# Reading a nanobody interface on a Kre9/Knh1-like domain

An isoleucine sits at the end of a target strand, where side chains from the nanobody's CDR1, CDR2 and CDR3 loops converge on it. The target is a yeast cell wall synthesis Kre9/Knh1-like N-terminal domain-containing protein from Polyporales, and the binder is a 122-residue nanobody. All structures here, and all verdicts on whether binding rises, falls or holds, come from computation rather than measurement.

Target sequence: MRSVAALLTFAVSAFAYSVTEPSNPTVWTNGDSTEVVSWTKVVTDPANFTIVLVNQHVDPPTQQVLATLVDGSMGSVAVIAPRAVAGQRYQVNLVQDAQHLDSILAQSGEFTITN

Starting binder: QVQLQESGGGLVQAGGSLRLSCAASGRTSSINFMGWFRQAPGKEREFVAAVLWSDGRPYNADSVKGRFTISRDNAKNTVSLQMNSLKPEDTAVYYCAATYERYVTKASMDYWGQGTQVTVSS

Folding the sequences together gives this model.
Amino acid sequence: MRSVAALLTFAVSAFAYSVTEPSNPTVWTNGDSTEVVSWTKVVTDPANFTIVLVNQHVDPPTQQVLATLVDGSMGSVAVIAPRAVAGQRYQVNLVQDAQHLDSILAQSGEFTITN
Amino acid sequence: QVQLQESGGGLVQAGGSLRLSCAASGRTSSINFMGWFRQAPGKEREFVAAVLWSDGRPYNADSVKGRFTISRDNAKNTVSLQMNSLKPEDTAVYYCAATYERYVTKASMDYWGQGTQVTVSS
């Protein structure tokens, strides 16, 4: 019993950074609304990252940089939502930097952008 | 362009309170965010709190949530930072900052004030 609980604790995260907002029930409104991206981190994580809005479930896949050089110790950042095609299955990636968008530190759950 | 002037810094005992104010002048209509950063001796400048200029929606760093409250006064083009339950770790120069960028980081700020010293003694 106790050893199983300890193993489950260590198996919870594939990355140390974890996006807490946006998540499945989140809906962002298109246009110039203000939205929040929030996360948790551990002390060994990289100090900074870039936030990218992605949708890999449309053709062609889309990606947009939302913020660069974000200080991970902030725990959250306010962004003005980009103008994106309204749709489902959007995600936010925390990436190493804007030149390496495939170096993903964490990814949010899927969420919706509406008009 | 935009000029920022801080006021309200000083010396206070731990557990005490201070209120900082920052007045903006010039072409303020293009500002998206305005807020506060701080820099302790030997450390990097770090985010404290900001407001969305259009409606005053606040955003706080985790380290100050529950203790600091940022607010905007539309009529006076000012933001204020109410700092309660101050700790020696809050000792820093506090800088007002503003940006027309769509997000709030140290790197995204377009305008900085000259800073005001806050010293929290034990």

Numbering runs sequentially along each chain, without an antibody scheme, which makes that isoleucine target Ile80. At the start, binder Asn32, Phe33, Leu52 and Arg102 surround it. Binder Tyr59 lies across target Thr34, Val36 and Ala78, while binder Tyr103, Thr105 and Ala107 follow the target from Leu66 to Val70.

Each round makes one or more swaps in the reference, the best binder so far. Swapped residues always belong to the binder.

## Around target Ile80 and the neighbouring strands

Problem 1. If Arg102 to Lys were the only difference from the reference, would binding remain the same?

Solution. Yes, it is predicted to stay about the same, and the reference keeps Arg. In CDR3, either residue rests against target Ile80 and shares a backbone hydrogen bond with it. Lys lacks the arginine's hydrogen bond to the backbone of target Ala81, so that bond appears dispensable when a long, positive side chain remains.

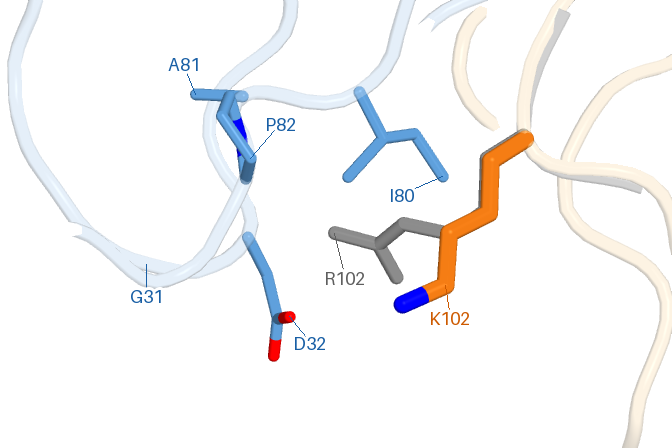
Arg102 to Lys near target Asp32, Ile80 and Ala81, with the old side chain gray, the new one orange and target residues blue. Throughout, dashed lines are the polar contacts of just the one model drawn; only those that persist from model to model count as bonds in the text.

Problem 2. Does Arg57 to Lys make the binder less effective?

Solution. No, it is predicted to be more effective, and Lys57 enters the reference. This CDR2 position only grazes target Thr34 with either residue, and the charge is unchanged. The contacts do not explain the gain.

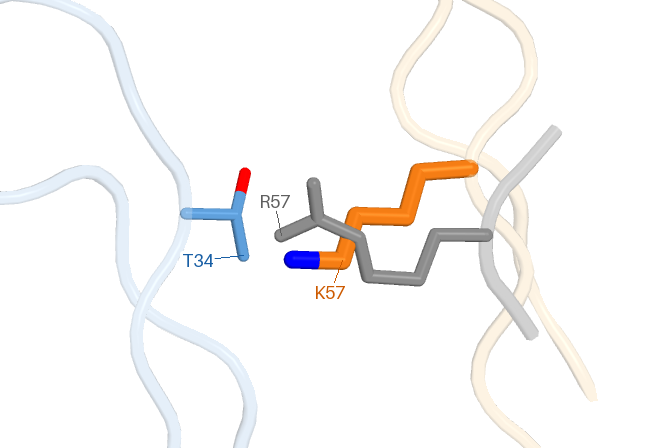
Arg57 to Lys beside target Thr34.

Problem 3. How does Tyr59 to Phe affect recognition of the target?

Solution. Modelled recognition looks essentially the same, so Tyr stays. Without its hydroxyl, this CDR2 ring leaves target Thr34, keeps Val36 and Ala78, and reaches Ser76 and Val77. Binder Arg102 also gains a salt bridge to target Asp32. The exchanges seem to balance.

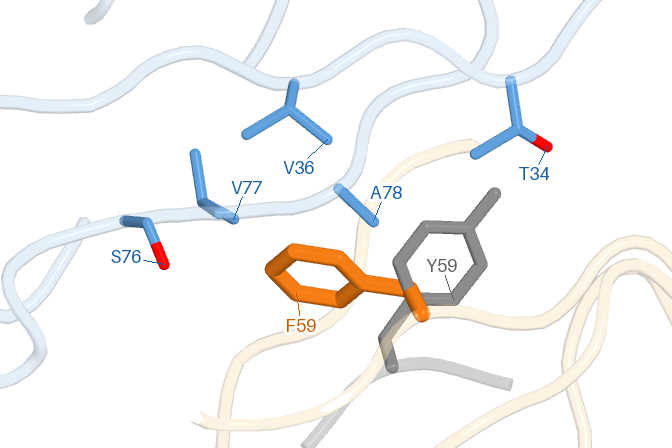
Tyr59 to Phe among target Thr34, Val36, Ser76, Val77 and Ala78.

Problem 4. With Tyr59 to His and Tyr103 to Ile together, would binding hold steady?

Solution. No, predicted binding falls sharply, and both swaps are dropped. Tyr59 covered target Thr34, Val36 and Ala78, while Tyr103 in CDR3 lay against target Ala67 and Val79 and hydrogen-bonded to Thr68. The variant cannot be placed reliably on the target. Shrinking both large rings may remove too much packing, but neither swap can be singled out.

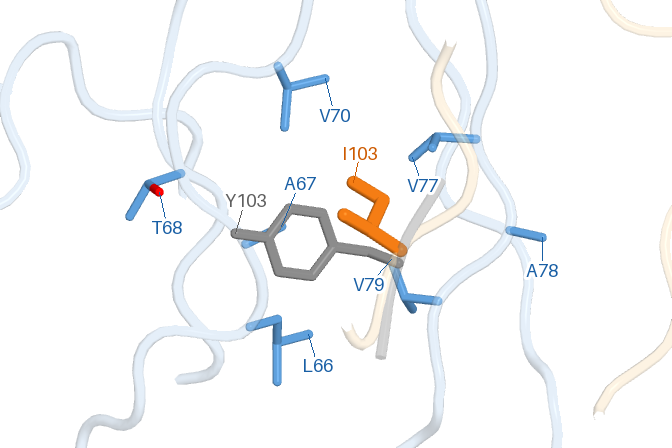
Tyr103 to Ile near target Ala67, Thr68 and Val79.

## CDR3 and the cluster at target Ile80

Problem 5. Is the binder less effective after Thr105 to Val?

Solution. No, it is expected to bind better, and Val105 is carried forward. Both versions of this CDR3 residue touch target Val70. Valine has nearly the shape of threonine, with a methyl in place of the hydroxyl, which probably suits that nonpolar neighbour better.

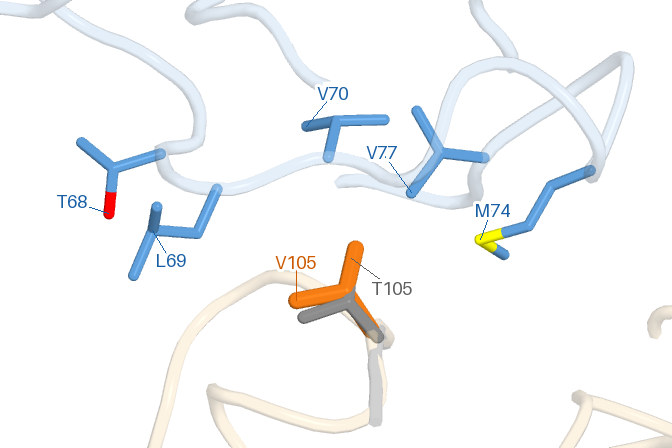
Thr105 to Val near target Leu69, Val70 and Met74.

Problem 6. What do Asn32 to Met and Phe33 to Glu do to recognition?

Solution. Predicted recognition suffers greatly, and the reference stands. Both original CDR1 residues leaned on target Ile80, with Phe33 also reaching target Thr34 and Ala78. No trustworthy arrangement emerges for the variant. A carboxylate would plausibly be costly to bury on this largely nonpolar surface, although Met32 may share the blame.

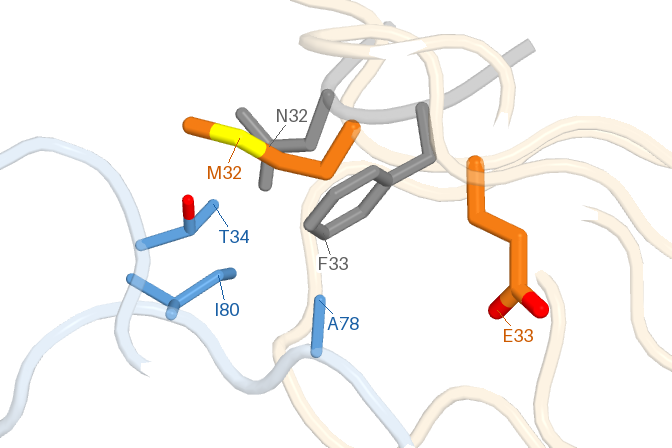
Asn32 to Met and Phe33 to Glu beside target Thr34, Ala78 and Ile80.

Problem 7. If Arg102 to Met were the only change, would binding be preserved?

Solution. No, computed binding drops steeply, so Arg remains. Met keeps the backbone hydrogen bond and packing at target Ile80, but loses the salt bridge to target Asp32 and the bond to the Ala81 backbone. Removing a like charge near target Arg83 does not compensate. Since Lys was tolerated without the Ala81 bond, positive charge is the likelier requirement.

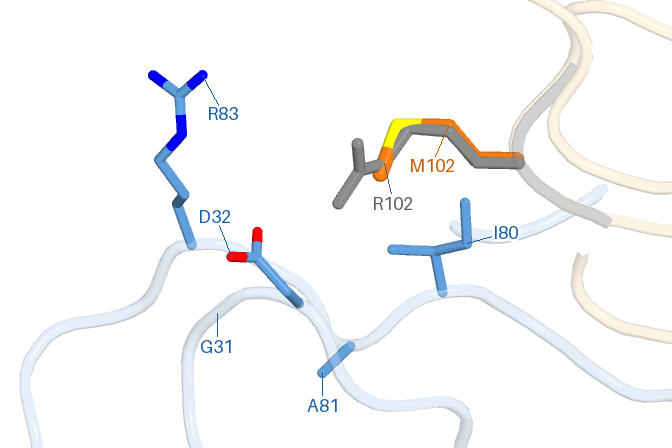
Arg102 to Met near target Asp32, Ile80, Ala81 and Arg83.

Problem 8. Does Leu52 to Phe weaken the binder's hold?

Solution. No, the predicted hold strengthens, and Phe52 joins the reference. Leucine at this CDR2 position reached only target Ile80, whereas the ring also covers target Asp32, Ser33 and Thr34. Binder Tyr59 gains a hydrogen bond to target Thr34 as binder Lys57 loses one, and binder Phe33 leaves target Ala78. The broader packing seems to outweigh those losses.

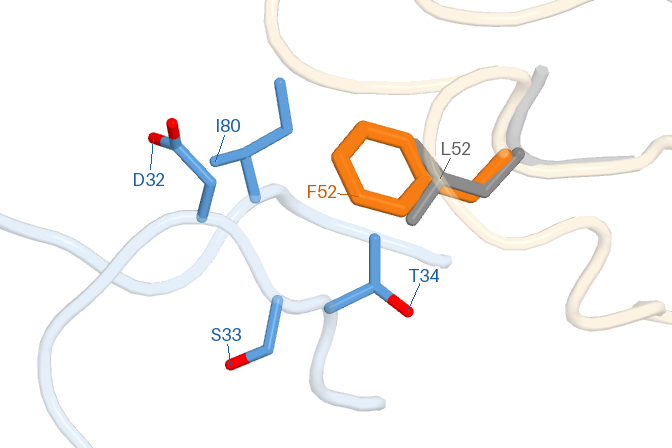
Leu52 to Phe among target Asp32, Ser33, Thr34 and Ile80.

Problem 9. How does recognition respond to Tyr103 to Val with Val105 to Ser?

Solution. It suffers badly in the prediction, and neither swap is kept. Val103 touches target Ala67, Val70 and Val77, but gives up the tyrosine's contact with target Val79 and its hydrogen bonding to Thr68. Ser105 trades packing against target Val70 and Met74 for a bond to the Leu69 backbone. New hydrogen bonds also form elsewhere, yet they apparently cannot replace what the pair removes.

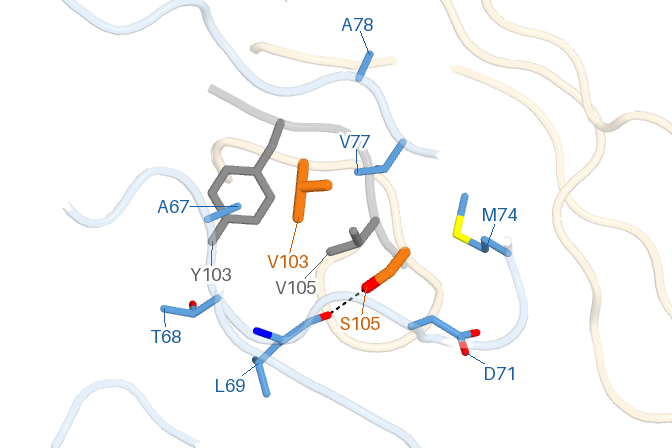
Tyr103 to Val and Val105 to Ser near target Ala67, Thr68, Leu69 and Met74.

## The aromatic positions of the binding face

Problem 10. If Tyr59 to Phe came with Asp110 to Asn, would binding remain the same?

Solution. No, it is predicted to increase, and both swaps enter the reference. Phe59 again leaves target Thr34 and spreads over Val36, Ser76, Val77 and Ala78. Binder Ser54 gains a hydrogen bond to target Asp32, and binder Lys57 one to the target Thr34 backbone. Position 110 in CDR3 loses a negative charge but makes no lasting target contact either way. Phe59 alone was neutral in an earlier reference, so the gain could reflect Asn110, the changed surroundings or the combination.

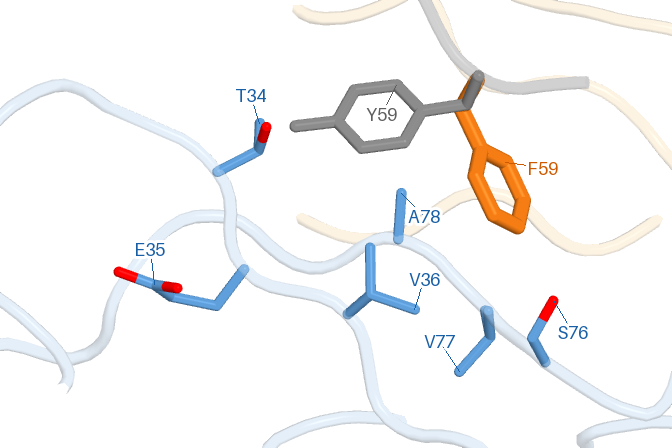
Tyr59 to Phe beside target Thr34, Val36, Ser76, Val77 and Ala78.

Problem 11. Does Phe52 to His leave the binder less effective?

Solution. Yes, it is modelled as less effective, and Phe stays. His still touches target Thr34 and Ile80 and adds a hydrogen bond to Thr34, but no longer covers Asp32 and Ser33. Binder Ser54 loses its hydrogen bond, and binder Phe59 slips off target Ser76 and Val77. Although binder Arg102 gains a salt bridge to target Asp32, the larger, less polar ring appears to fit better.

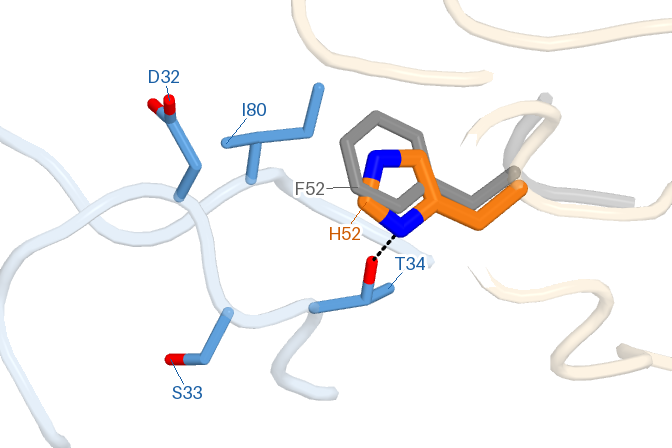
Phe52 to His among target Asp32, Ser33, Thr34 and Ile80.

Problem 12. What is the effect of Phe59 to Leu on recognition?

Solution. Computed recognition suffers severely, and the swap is discarded. Leu holds on to target Ser76, Val77 and Ala78 but misses Val36, and the bond from binder Ser54 to target Asp32 disappears. Hydrophobicity alone seems insufficient here, as spanning these strands probably takes the breadth of a ring.

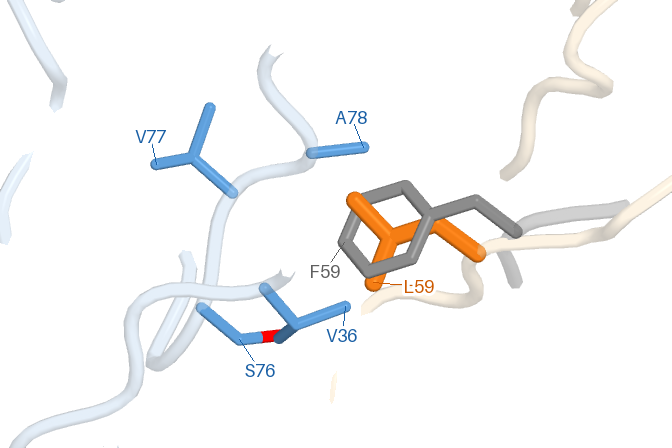
Phe59 to Leu near target Val36, Ser76, Val77 and Ala78.

Problem 13. Would binding stay level with Tyr103 to Trp as the sole difference?

Solution. Yes, predicted binding is about equal, and the reference retains Tyr. Trp lies against the same target residues, Ala67, Thr68 and Val79, and hydrogen-bonds to the Thr68 backbone. Both side chains offer a large aromatic face and a hydrogen-bond donor, which may be why they are interchangeable.

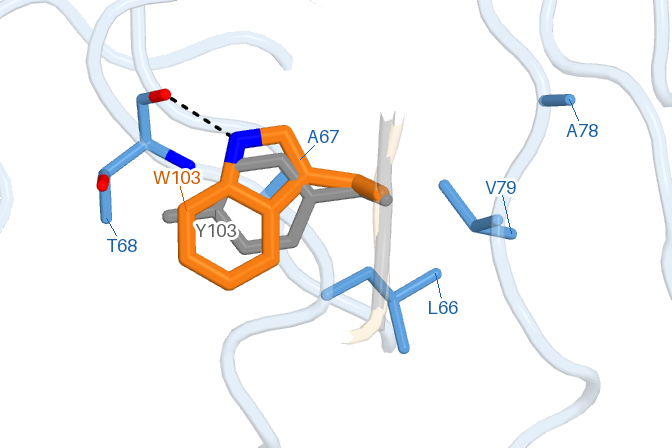
Tyr103 to Trp beside target Ala67, Thr68 and Val79.

Problem 14. Do Phe33 to Tyr and Phe52 to Leu make the binder less effective?

Solution. Yes, far less effective by prediction, and neither is adopted. Tyr33 keeps touching target Ile80 and adds hydrogen bonds to target Thr34 and the backbone of Val79 and Ile80. Leu52 gives up target Asp32 and Thr34. Undoing round 8 probably accounts for some of the loss. The new hydroxyl must also shed water to make its bonds, but its own effect is not isolated.

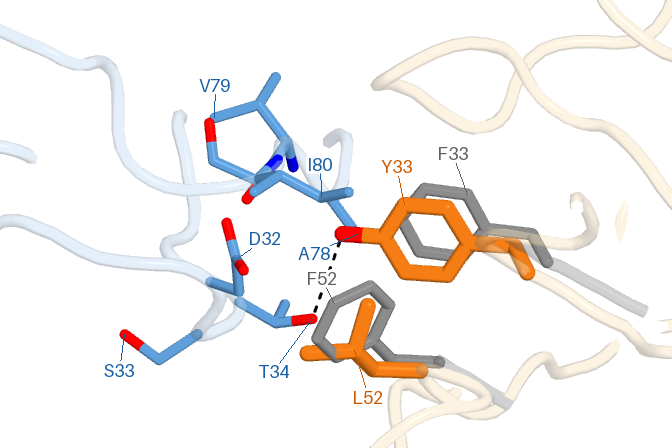
Phe33 to Tyr and Phe52 to Leu near target Asp32, Thr34, Val79 and Ile80.

Problem 15. How well is the target recognised after Phe59 to Arg?

Solution. Recognition is expected to be much poorer, so Phe remains. Arg reaches target Val36 and Ala78 but not Ser76 or Val77, and binder Ser54 loses its bond to target Asp32. Tyr also missed Ser76 and Val77 of the target without penalty, so the likelier trouble is a flexible, charged group replacing a ring on a mostly nonpolar patch.

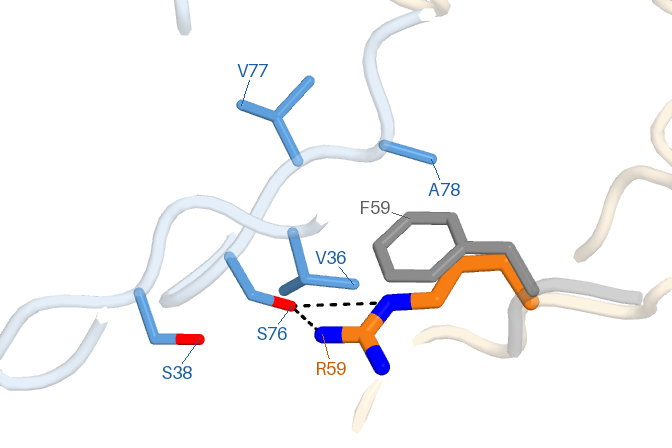
Phe59 to Arg among target Val36, Ser76, Val77 and Ala78.

## CDR3 along the target's Thr68 loop and Ala78 strand

Problem 16. If only Val105 to Ile set the binder apart from the reference, would binding be unchanged?

Solution. No, modelled binding decreases, and Val is kept. Ile still meets target Met74 but shifts from Val70 to Leu69, while binder Ala107 loses its own contact with that leucine. The extra carbon seems to crowd a space that valine already fills.

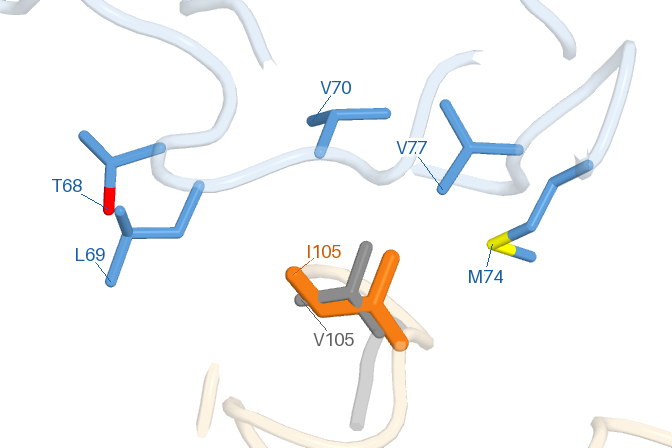
Val105 to Ile near target Leu69, Val70 and Met74.

Problem 17. Does Val104 to Tyr reduce the binder's effectiveness?

Solution. Yes, predicted binding weakens, and the reference stands. Either residue makes a backbone-to-backbone hydrogen bond with target Ala78, and the ring adds no contact of its own. Binder Tyr103 gains target Leu66, but binder Phe59 slides from target Ser76 and Val77 toward Thr34, and binder Ser54 loses its hydrogen bond. The added bulk may disturb how the nanobody sits.

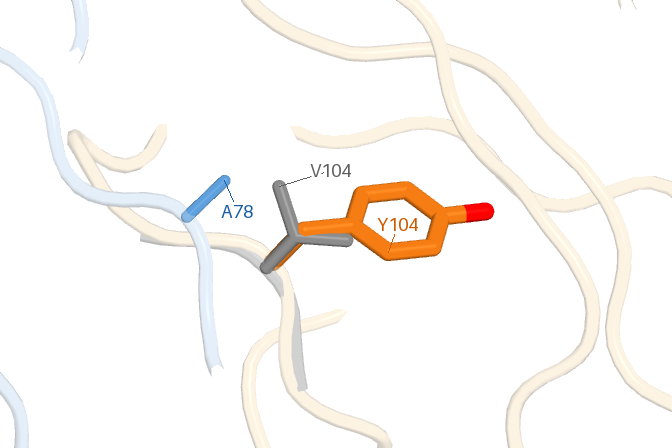
Val104 to Tyr beside target Ala78.

Problem 18. What does Tyr103 to Gln mean for recognition?

Solution. It suffers heavily in the model, and Tyr stays. Gln still touches target Ala67 and Val79 but neither packs against Thr68 nor bonds to it, and binder Ser54 lets go of target Asp32. Given that Trp was tolerated, a polar group seems to need a broad, rigid ring to position it here.

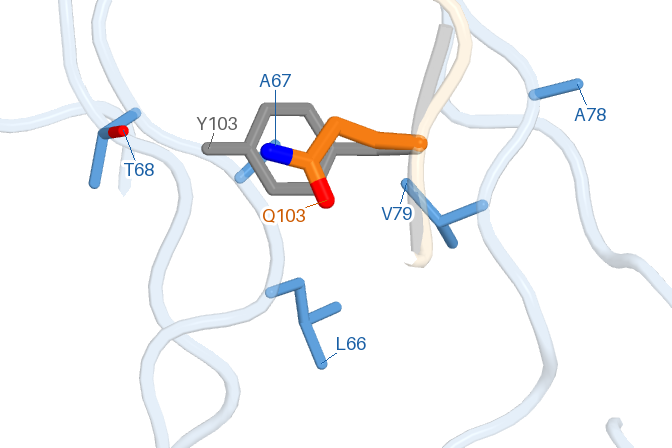
Tyr103 to Gln near target Ala67, Thr68 and Val79.

Problem 19. With Lys57 to Arg and Val105 to Thr, would binding remain the same?

Solution. No, it is predicted to decrease, and both swaps are set aside. Arg57 adds a hydrogen bond to target Thr34, while Thr105 keeps target Val70 but loses Met74. Binder Ser54 and Phe59 change partners as in round 17. The pair cannot be separated here, but the result agrees with rounds 2 and 5, where each opposite swap helped alone.

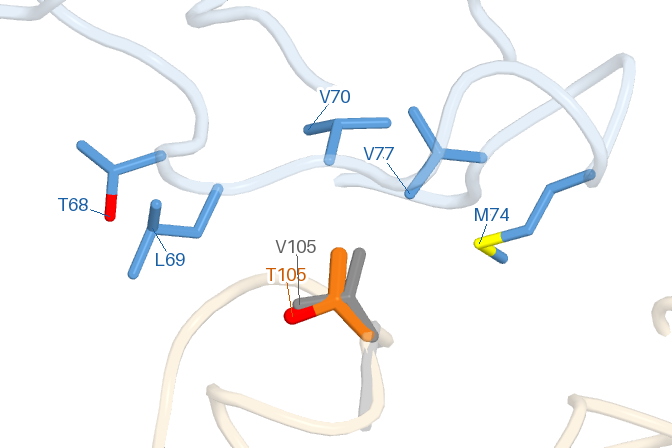
Val105 to Thr near target Leu69, Val70 and Met74.

## The whole interface

The best design is the reference from round 10, carrying Leu52 to Phe, Arg57 to Lys, Tyr59 to Phe, Thr105 to Val and Asp110 to Asn. It is predicted to bind far better than the start, and its interface is modelled with confidence.

Final binder: QVQLQESGGGLVQAGGSLRLSCAASGRTSSINFMGWFRQAPGKEREFVAAVFWSDGKPFNADSVKGRFTISRDNAKNTVSLQMNSLKPEDTAVYYCAATYERYVVKASMNYWGQGTQVTVSS

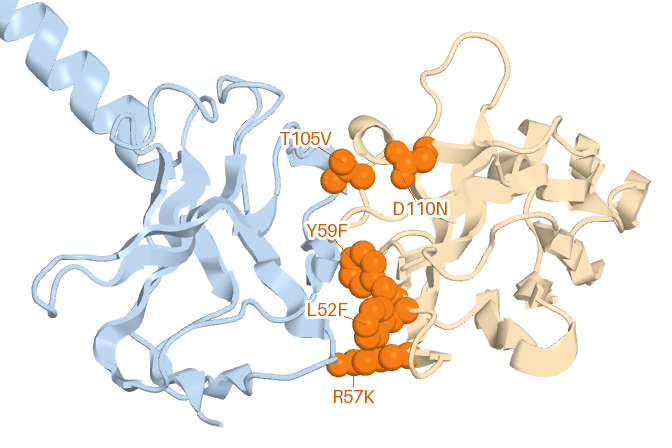
The final complex, with the target pale blue, the binder pale orange and side chains that differ from the start as orange spheres.

The predictions favor broad aromatic packing beside a CDR3 whose backbone, at binder positions 102 and 104, pairs with target Ile80 and Ala78. Binder position 52 does best with Phe, bridging target Ile80 and the stretch from Asp32 to Thr34. Position 59 wants Phe or Tyr across target Val36 and Ala78, and position 103 wants Tyr or Trp to pack and hydrogen-bond at target Thr68. Binder Asn32 and Phe33 are sensible to keep, though they were changed only in pairs.

Around those rings, the predictions favor a long, positive side chain at binder position 102, Val at 104, and a compact, nonpolar Val at 105 against target Val70 and Met74. Lys is preferred to Arg at 57 for no evident reason, and the separate value of binder Asn110 is unknown.

They argue against replacing the rings with smaller, more polar or charged side chains, neutralising position 102, or adding bulk at 104 or 105. On this surface, extra hydrogen bonds bought at the cost of packing tend to lower predicted binding.